# Mutations in a Three-Helix Minibinder for a DUF4417 Domain-Containing Protein

The target is a DUF4417 domain-containing protein from an Actinomycetota bacterium; the sequence shown may be only one domain of it. No laboratory measurements enter this account: the structures and the effects on binding are all computational predictions.

Target sequence: MDVAGAFQMPVLQPFTFATPPEEMWSFGRKPSPERRRQTLVHGYLDDPRLMPLADDPGRYVTLFSEFVAIVTPDFSMTVGMPVQDRIRSAWTGRAIGAYFQSRGLHVVPNVRWATLDDLDVVVGGLPCQGIIALSSQGLLRDKQLHFTFEKGIPVVLDRLKPRQVVFYGTMRPAVHEMLSPMAEILQFPTDIRRVFDERVA

The site combines loop residues, among them Met1, Val3, Ala6, Phe7, Gln8 and Pro82, with helical ones, among them Ala54, Asp55, Gln84, Asp85, Arg88, Trp91, Ala95, Ile96 and Tyr99. It is therefore largely apolar and aromatic, with charged residues interspersed.

The binder is a minibinder of 72 residues. Its second and third helices face the target, and Tyr42 lies in the loop between them. In the starting design, helix 2 covers Phe7 and Gln8, while helix 3 runs along Trp91 and Tyr99. Each mutant below is compared with the template, meaning the best design so far.

Starting binder: MDFEYLDEKDFKIILKLVKDKNIKKIAFKMFSEIKKLMTKKYSKEEVRKQFARSFLFFFQILKFLKFFLEEK

This is the structural model for those sequences.
């Protein structure tokens, strides 16, 4: 496992979609096999639901190989957490991604920060000119949190210069204005919204 | 966890028992940087209290390095 920077973050190889996926489904849900080839698996879930990936990621390699790609899991990062716990959250999600990439799976790095100081950690080991995933899920109801999210976006864009950005959930107009000149945006609804829309269609 | 009262001396002892040179290098460098960050953000007493939490991270690193070694 290759690592980079002061915090020894696992290195990921660059990836981009030639054809955008049609859907984004959480870990643990299983669309029909034919839908999987156009489905991006994500881990925007509570930590208890992510722990099986941390405990034994090898159990999921065959299943995840049926999907187009996997977003690295989004372990909790909050302002109230000690700095070493925030680094551990970022490192763990990245390490799961690096493991899956070493097994031949396509991986989309999730980039999350609780404070602007986290940015030097979370961008380390990520390639330039590739794909990243962002989400404002869980942040929009707290004024300080969504402000910090939006202030970090220009920093991430400058450091990584991504060609593609997967965006999970609601995107405020200000976020769209920052991303659209810089990258192709691949926006997907939350799992709950997608399931609701399917039922009423 | 039994680790909540471990200190830096305990970490150095455990690190000497790690035989894999890459694991040892990664762990040493990472904990050195984490200690720098804690020292900048927290009082000396709080750094001491928080240091034990870094052992959870150390064991997480060891677990994942095993997965990479076992991928064949």
């Amino acid at each position: 496992m290759d690592v980079a920077g002061a915090f020894q973050m696992p290195v990921l190889q660059p990836f981009t979609f030639a054809t955008p996926p049609e859907e984004m489904w959480s870990f643990g849900r299983k669309p029909s096999p034919e839908r999987r080839r156009q489905t991006l698996v994500h881990g925007y879930l509570d930590d208890p639901r992510l722990m099986p990936l941390a405990d034994d990621p090898g159990r999921y390699v065959t299943l995840f190989s049926e999907f187009v790609a996997i977003v690295t899991p989004d372990f909790s990062m909050t302002v109230g957490m000690p700095v070493q716990d925030r680094i551990r959250s970022a490192w763990t999600g990245r390490a799961i991604g690096a493991y899956f990439q070493s097994r031949g799976l396509h991986v989309v790095p999730n980039v999350r920060w609780a404070t602007l100081d986290d940015l030097d950690v979370v961008v380390g080991g990520l390639p330039c000119q590739g794909i990243i995933a962002l989400s404002s899920q869980g942040l929009l109801r707290d004024k300080q949190l969504h402000f910090t999210f939006e202030k970090g976006i220009p920093v991430v864009l400058d450091r990584l210069k991504p060609r593609q950005v997967v965006f999970y959930g609601t995107m405020r107009p200000a976020v769209h204005e920052m991303l659209s000149p810089m990258a192709e945006i691949l926006q997907f609804p939350t799992d709950i919204r997608r399931v609701f829309d399917e039922r009423v269609a | 966890m039994d680790f909540e009262y471990l200190d830096e001396k305990d970490f150095k002892i455990i690190l000497k028992l790690v035989k894999d040179k890459n694991i040892k290098k990664i762990a040493f460098k990472m904990f050195s940087e984490i200690k720098k960050l804690m020292t900048k953000k927290y009082s000396k007493e709080e750094v001491r209290k928080q240091f034990a939490r870094s052992f959870l991270f150390f064991f997480q690193i060891l677990k994942f390095l095993k997965f990479f070694l076992e991928e064949k």

1. The first mutation is R53E, in helix 3. It is predicted to leave affinity for the target as is, and the template stays unchanged. In the template, Arg53 packs against the target's Gln84 and forms a salt bridge with Asp85, though it also lies near the like-charged Arg88. Glu53 has the same charge as Asp85 and keeps no steady contact. Elsewhere, binder residues Ile34, Met38 and Tyr42 gain packing on Ile87, Gln84 and Val83, while the backbone of Gln50 loses its hydrogen bond to Gln84. The added packing may offset the missing salt bridge.

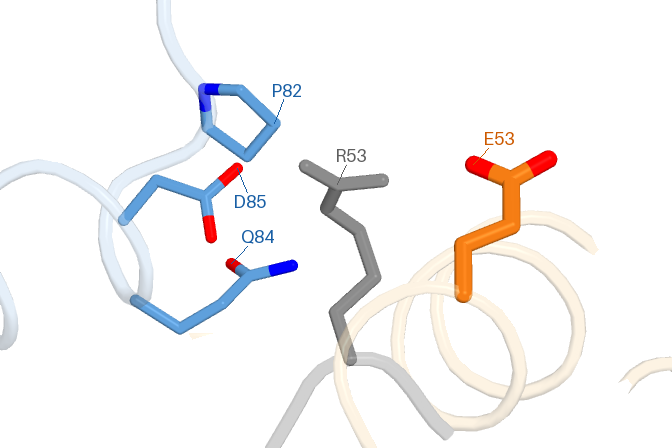
Close-up of R53E, with the old side chain in gray, the new one in orange, and the target's Pro82, Gln84 and Asp85 in blue. In every panel, a dashed line is a polar contact in that particular model; a bond that most other predictions lack is treated as absent in the text.

2. The next mutant combines M30W and R53Y, in helices 2 and 3, with Y42S in the loop. With the template as the baseline, the trio is predicted to lower affinity for the target, so it is set aside. Before the change, Met30 packs on the target's Gln8 and Trp91, Tyr42 hydrogen-bonds to the backbone of Val83, and Arg53 pairs with Asp85. The model offers no reliable placement for the mutant, so its new contacts cannot be read. An uncharged Tyr53 cannot replace the salt bridge, which may contribute, but the three effects cannot be separated.

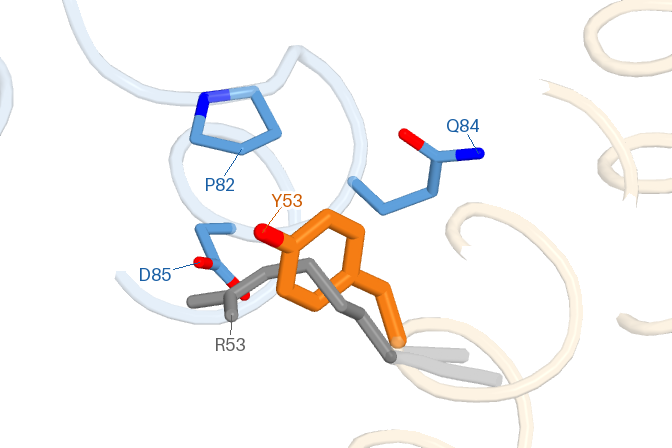
Close-up of R53Y, with the target's Pro82, Gln84 and Asp85.

3. Here Y42F, in the loop, joins F64M and F68V, in helix 3. Scored computationally against the target, the combination gives no change in affinity, and the template stands. Phe42 lacks the hydroxyl of tyrosine, and the hydrogen bond to Val83 disappears. Met64 still packs on the target's Ala54, Trp91, Ala95 and Ile96, as Phe64 does, and Val68 keeps Met1 and Tyr99 but loses Ala98. Leu65 trades Met1 for Trp91, while Gln50 and Phe57 lose their packing on Pro82 and Trp91. The apolar contacts that persist may compensate for what is lost.

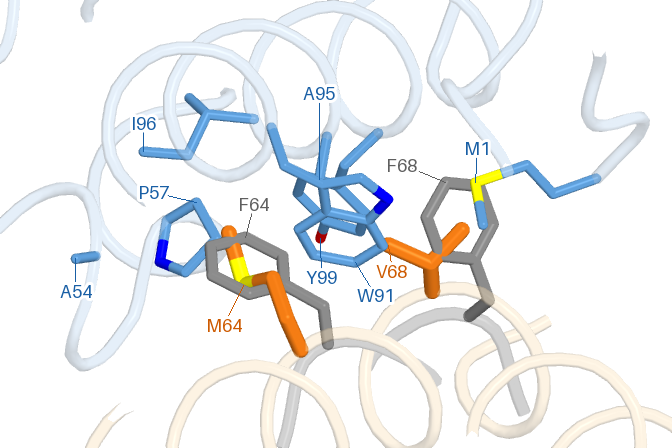
Close-up of F64M and F68V, with the target's Met1, Ala54, Pro57, Trp91, Ala95, Ile96 and Tyr99.

4. I61V trims a single side chain in helix 3. Binding to the target under this mutation is predicted to be improved, and Val61 enters the template. Both the old and the new residue pack on the target's Trp91, so the direct contact survives in a slightly smaller form. Around it, Gln60 gains a hydrogen bond to Thr92 and Lys63 one to the backbone of Asp55. In exchange, Lys41 loses its salt bridge with Asp117 and Leu65 its packing on Met1. The new polar contacts near position 61 may account for the gain.

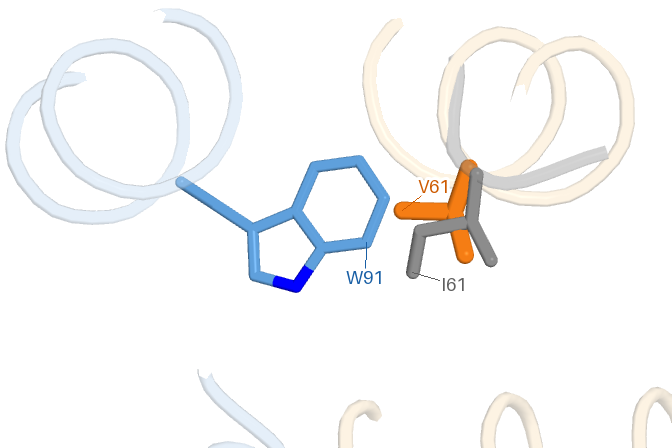
Close-up of I61V, with the target's Trp91.

5. Three mutations come together: K29L and L37V in helix 2, and L56M in helix 3. Per the model, the set probably enhances recognition of the target, and all three are carried forward. Leu29 packs on the target's Gln8 as Lys29 does, and Val37 remains against Phe7 and Val83. Neither Leu56 nor Met56 has a steady contact. The one recorded difference is that Leu65 again packs on Met1. These contacts scarcely explain the improvement, and it cannot be assigned to any one of the three.

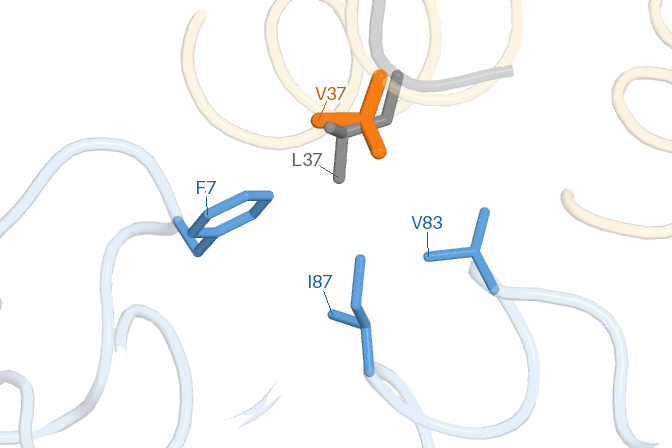
Close-up of L37V, with the target's Phe7, Val83 and Ile87.

6. Q60I replaces a polar side chain in helix 3 with an apolar one. Predicted binding by this mutant surpasses that of the template, and Ile60 is kept. Gln60 both hydrogen-bonds to and packs on the target's Thr92, whereas Ile60 makes only light contact with Arg88, Trp91 and Thr92. Ile34 gains packing on Gln84, and Lys63 loses its hydrogen bond to the backbone of Asp55. On contacts alone this looks like a poor trade; an apolar side chain may simply suit the neighborhood of Trp91 better than an amide.

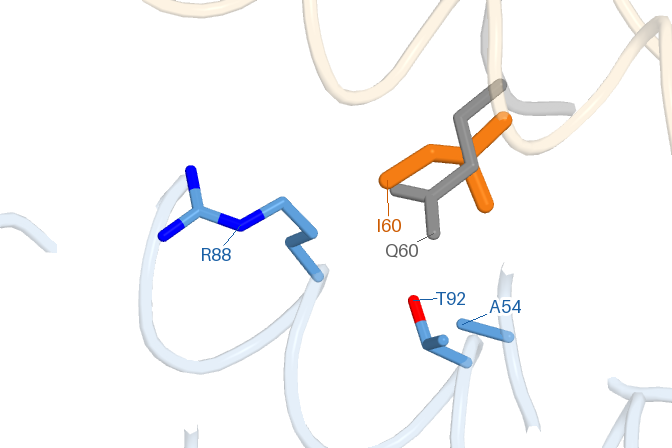
Close-up of Q60I, with the target's Ala54, Arg88 and Thr92.

7. M56I and F68A, both in helix 3, are made together. The pair is predicted to improve affinity for the target, and both join the template. Met56 only grazes the target's Arg88, and Ile56 has no steady contact. The larger change is at position 68, where Phe packs on Met1, Ala98, Tyr99 and Ser102 but Ala retains only Met1. Meanwhile Phe64 gains Tyr99, and Lys63 recovers its hydrogen bond to the backbone of Asp55. The smaller Ala68 may leave room for this rearrangement, though the two mutations are not tested apart.

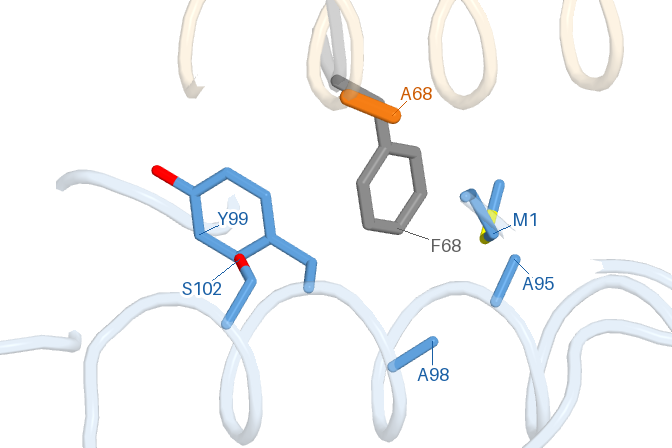
Close-up of F68A, with the target's Met1, Ala95, Ala98, Tyr99 and Ser102.

8. E33F puts an aromatic ring in helix 2. With the template as the baseline, it is predicted to lower affinity for the target by a wide margin, and Glu33 stays. Glu33 packs on the target's Ala6 and Phe7. For the mutant, the model finds no trustworthy binding arrangement, so no replacement contacts can be described. Phenylalanine is both bulkier than glutamate and uncharged, and either difference may be at fault.

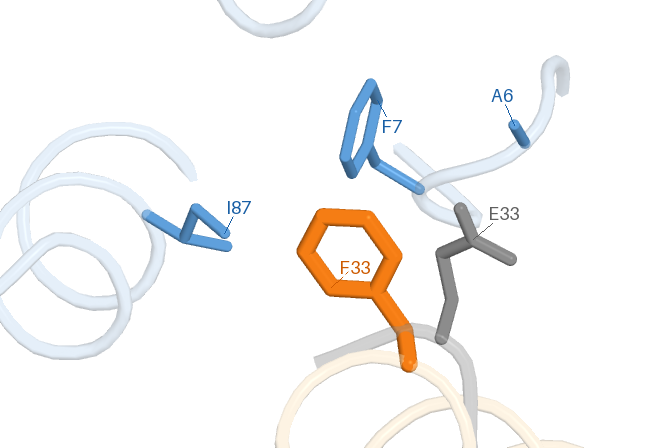
Close-up of E33F, with the target's Ala6, Phe7 and Ile87.

9. E33F returns, this time with A68I in helix 3. Scored computationally against the target, the double mutant shows a large loss in affinity, and the template is retained. Glu33 sits on the target's Ala6 and Phe7, and Ala68 on Met1; neither replacement can be placed with confidence. Since E33F alone has a similar predicted effect, it may be enough to explain this one. What A68I contributes remains hidden.

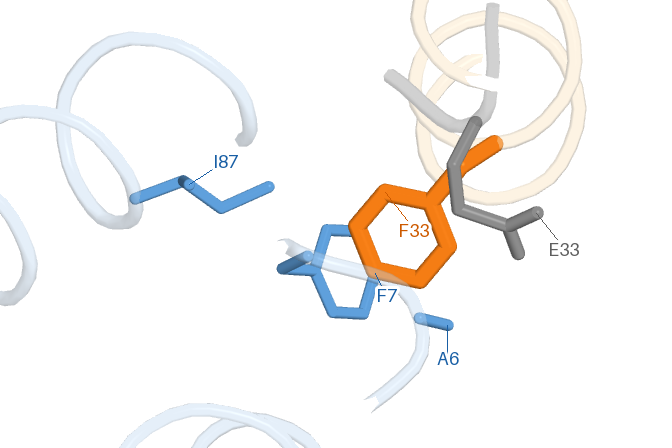
Close-up of E33F, with the mutant laid onto the earlier design's pose, and the target's Ala6, Phe7 and Ile87.

10. E33M tries a flexible, non-aromatic side chain at the same place in helix 2. Binding to the target under this mutation is predicted to be severely impaired, so Glu33 remains. Its packing on the target's Ala6 and Phe7 again gives way to a complex that the model cannot settle. Aromaticity therefore cannot be the whole problem. Methionine and phenylalanine both lack glutamate's charge, which may matter here, although no charged partner for Glu33 appears among the contacts.

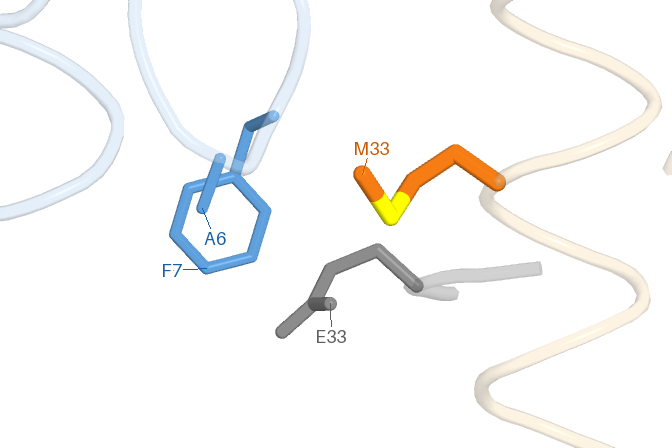
Close-up of E33M, with the target's Ala6 and Phe7.

11. K63Y exchanges a charged residue in helix 3 for an aromatic one. Per the model, it probably impairs recognition of the target, and strongly; Lys63 is kept. The lysine hydrogen-bonds to the backbone of the target's Ala54 and Asp55, while Tyr63 finds no steady contact. Ala68 and Leu69 gain packing on Tyr99, but Phe64 loses that residue, and Phe67 loses both Pro57 and Tyr99. A positive charge probably suits the surroundings of the acidic Asp55 better than a neutral ring.

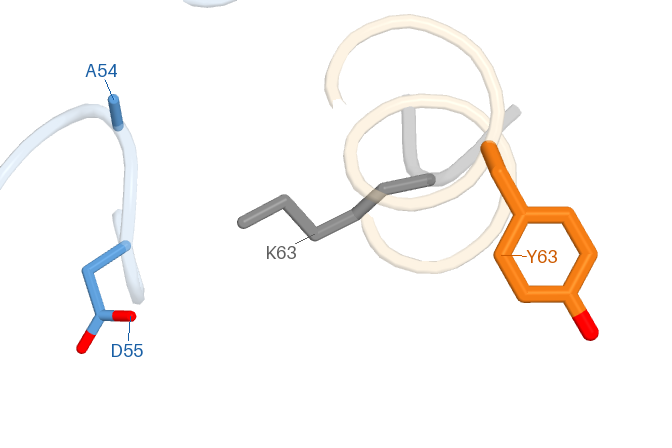
Close-up of K63Y, with the target's Ala54 and Asp55.

12. K25R, L29M and E33F all fall in helix 2. Predicted binding by this triple mutant trails far behind that of the template, which is left as it was. Lys25 has no steady contact to lose, Leu29 packs on the target's Gln8, and Glu33 covers Ala6 and Phe7. The mutant's pose is too uncertain to interpret. E33F alone is already predicted to be very costly and may dominate, so K25R and L29M cannot be judged.

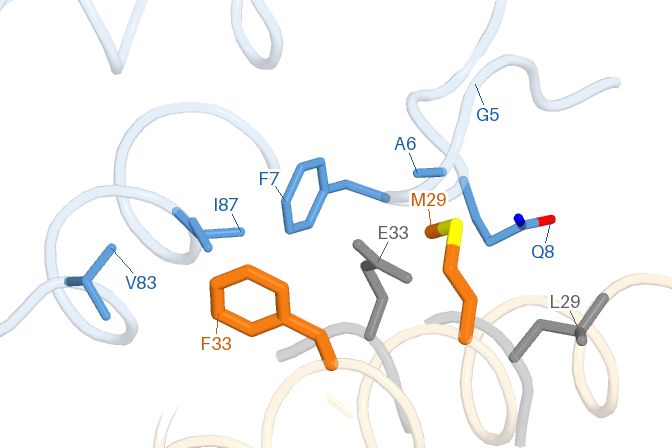
Close-up of E33F and L29M, with the mutant laid onto the earlier design's pose, and the target's Gly5, Ala6, Phe7, Gln8, Val83 and Ile87.

13. M38K in helix 2 is combined with R53Y and F64Y in helix 3. The set is predicted to weaken affinity for the target greatly, and none of it is adopted. In the template, Met38 packs on the target's Gln84, Arg53 pairs with Asp85, and Phe64 touches Ala54, Pro57, Trp91, Ala95, Ile96 and Tyr99. No dependable pose emerges for the mutant. Tyr64 would bring a hydroxyl into these mostly apolar surroundings, a possible cost, but the blame cannot be divided among the three.

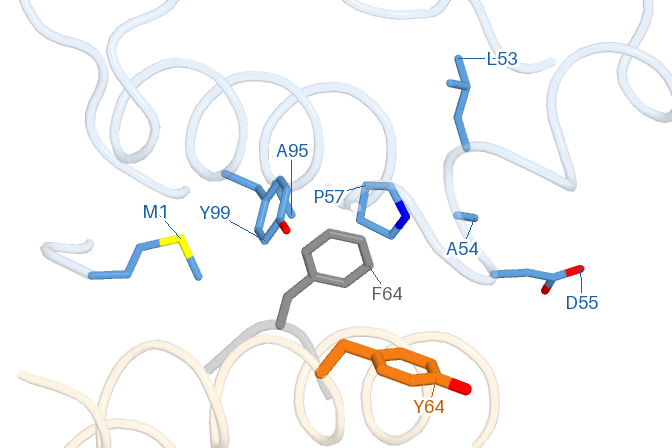
Close-up of F64Y, with the mutant laid onto the earlier design's pose, and the target's Met1, Leu53, Ala54, Asp55, Pro57, Ala95 and Tyr99.

14. Y42L, in the loop, is paired with V61T, in helix 3. With the template as the baseline, the pair is predicted to lower affinity for the target by a large amount, and neither is carried forward. Tyr42 packs on the target's Val83 and hydrogen-bonds to its backbone; Val61 packs on Trp91. The model is unsure how the mutant would sit. Threonine is close to valine in size but polar, which may suit Trp91 less well, yet the loss could also stem from Leu42.

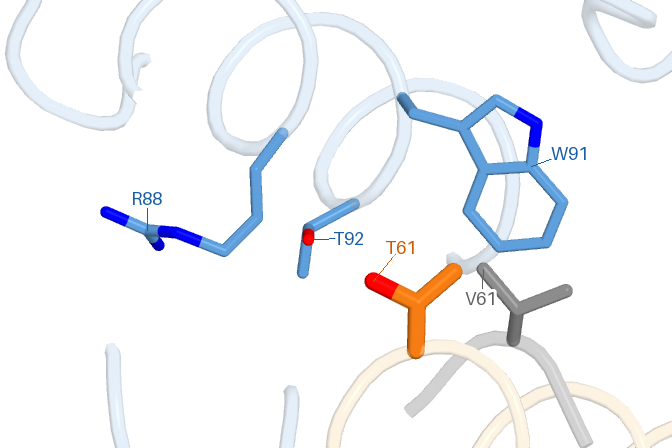
Close-up of V61T, with the target's Arg88, Trp91 and Thr92.

15. A68I and E71A lie near the end of helix 3. Scored computationally against the target, they produce no change in affinity, and the template keeps Ala68 and Glu71. Ile68 packs on the target's Met1, Ala98 and Tyr99, where Ala68 has Met1 alone. Glu71 forms a salt bridge with Arg103, while Ala71 only lightly meets Ser102 and Arg103. Leu65 also gains Trp91. The extra apolar packing may balance the lost salt bridge.

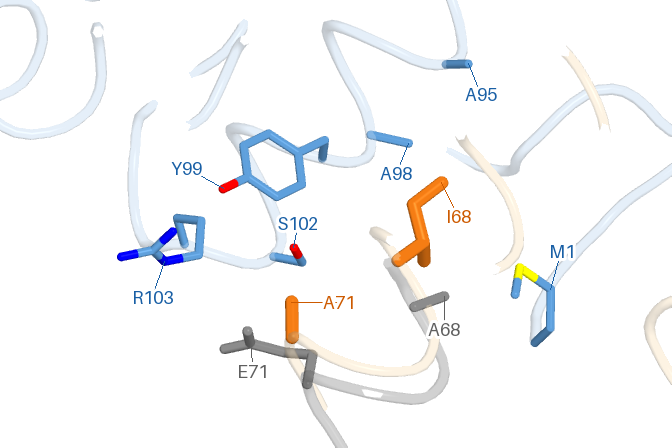
Close-up of A68I and E71A, with the target's Met1, Ala95, Ala98, Tyr99, Ser102 and Arg103.

16. L65V shortens an apolar side chain in helix 3. Binding to the target under this mutation is predicted to be greatly impaired, and Leu65 stays. Leu65 packs on the target's Met1, which Val65 meets only lightly. Met38 loses Gln84 and Phe64 loses Ala54, although the backbone of Arg53 gains a hydrogen bond to Gln84, Ile60 packs on Trp91, and Glu71 packs on Arg103. The shorter side chain may reach the target less well, but these contacts do not explain so large a drop.

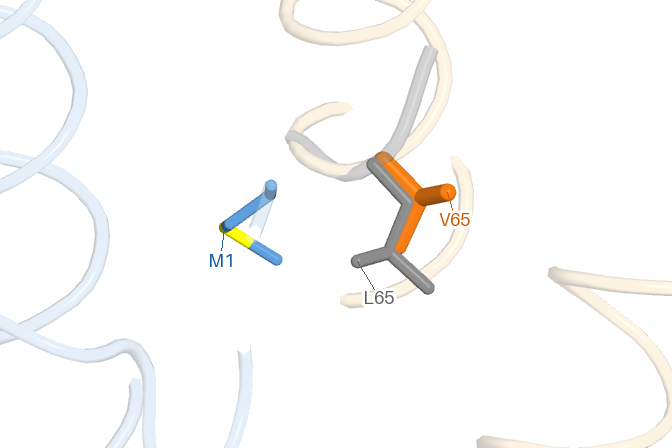
Close-up of L65V, with the target's Met1.

The best design overall is the template that emerges from the seventh mutant. It differs from the start by K29L, L37V, L56I, Q60I, I61V and F68A, is predicted to bind far better, and has a confidently modelled interface.

Final binder: MDFEYLDEKDFKIILKLVKDKNIKKIAFLMFSEIKKVMTKKYSKEEVRKQFARSFIFFFIVLKFLKFALEEK

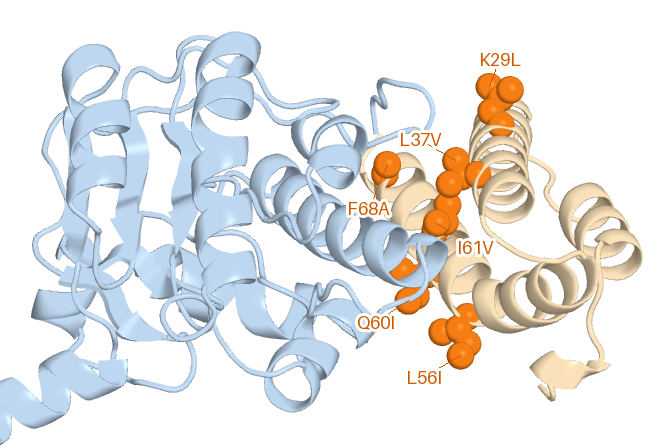
The whole final complex, with the target in pale blue, the binder in pale orange, and the side chains that differ from the start as orange spheres.

What this target wants, as far as the predictions show, is an apolar helix 3 set against Trp91 and Tyr99, anchored by a few well-placed polar residues. The predictions favor Val over Ile at position 61, facing Trp91, and Ile over Gln at position 60. Position 64 calls for a large apolar residue: Phe makes broad contact and Met preserves much of it, while Tyr appears only in a losing combination. Leu is favored over Val at position 65. Position 68 tolerates several apolar sizes, and the gain seen with Ala is shared with M56I.

Among the polar positions, Lys63 is best kept for its hydrogen bonds near Asp55, and Glu33 for its place against Ala6 and Phe7, where both Phe and Met are strongly disfavored. Arg53 pairs with Asp85 but seems less critical, since Glu was tolerated there in the starting design. Tyr42 bonds to the backbone of Val83, yet Phe was tolerated in company, so that bond may not be essential. Leu29 and Val37 arrived with a gain whose source is unresolved. The main things to avoid are replacing Glu33 or Lys63 with the uncharged residues tried there, and shortening Leu65.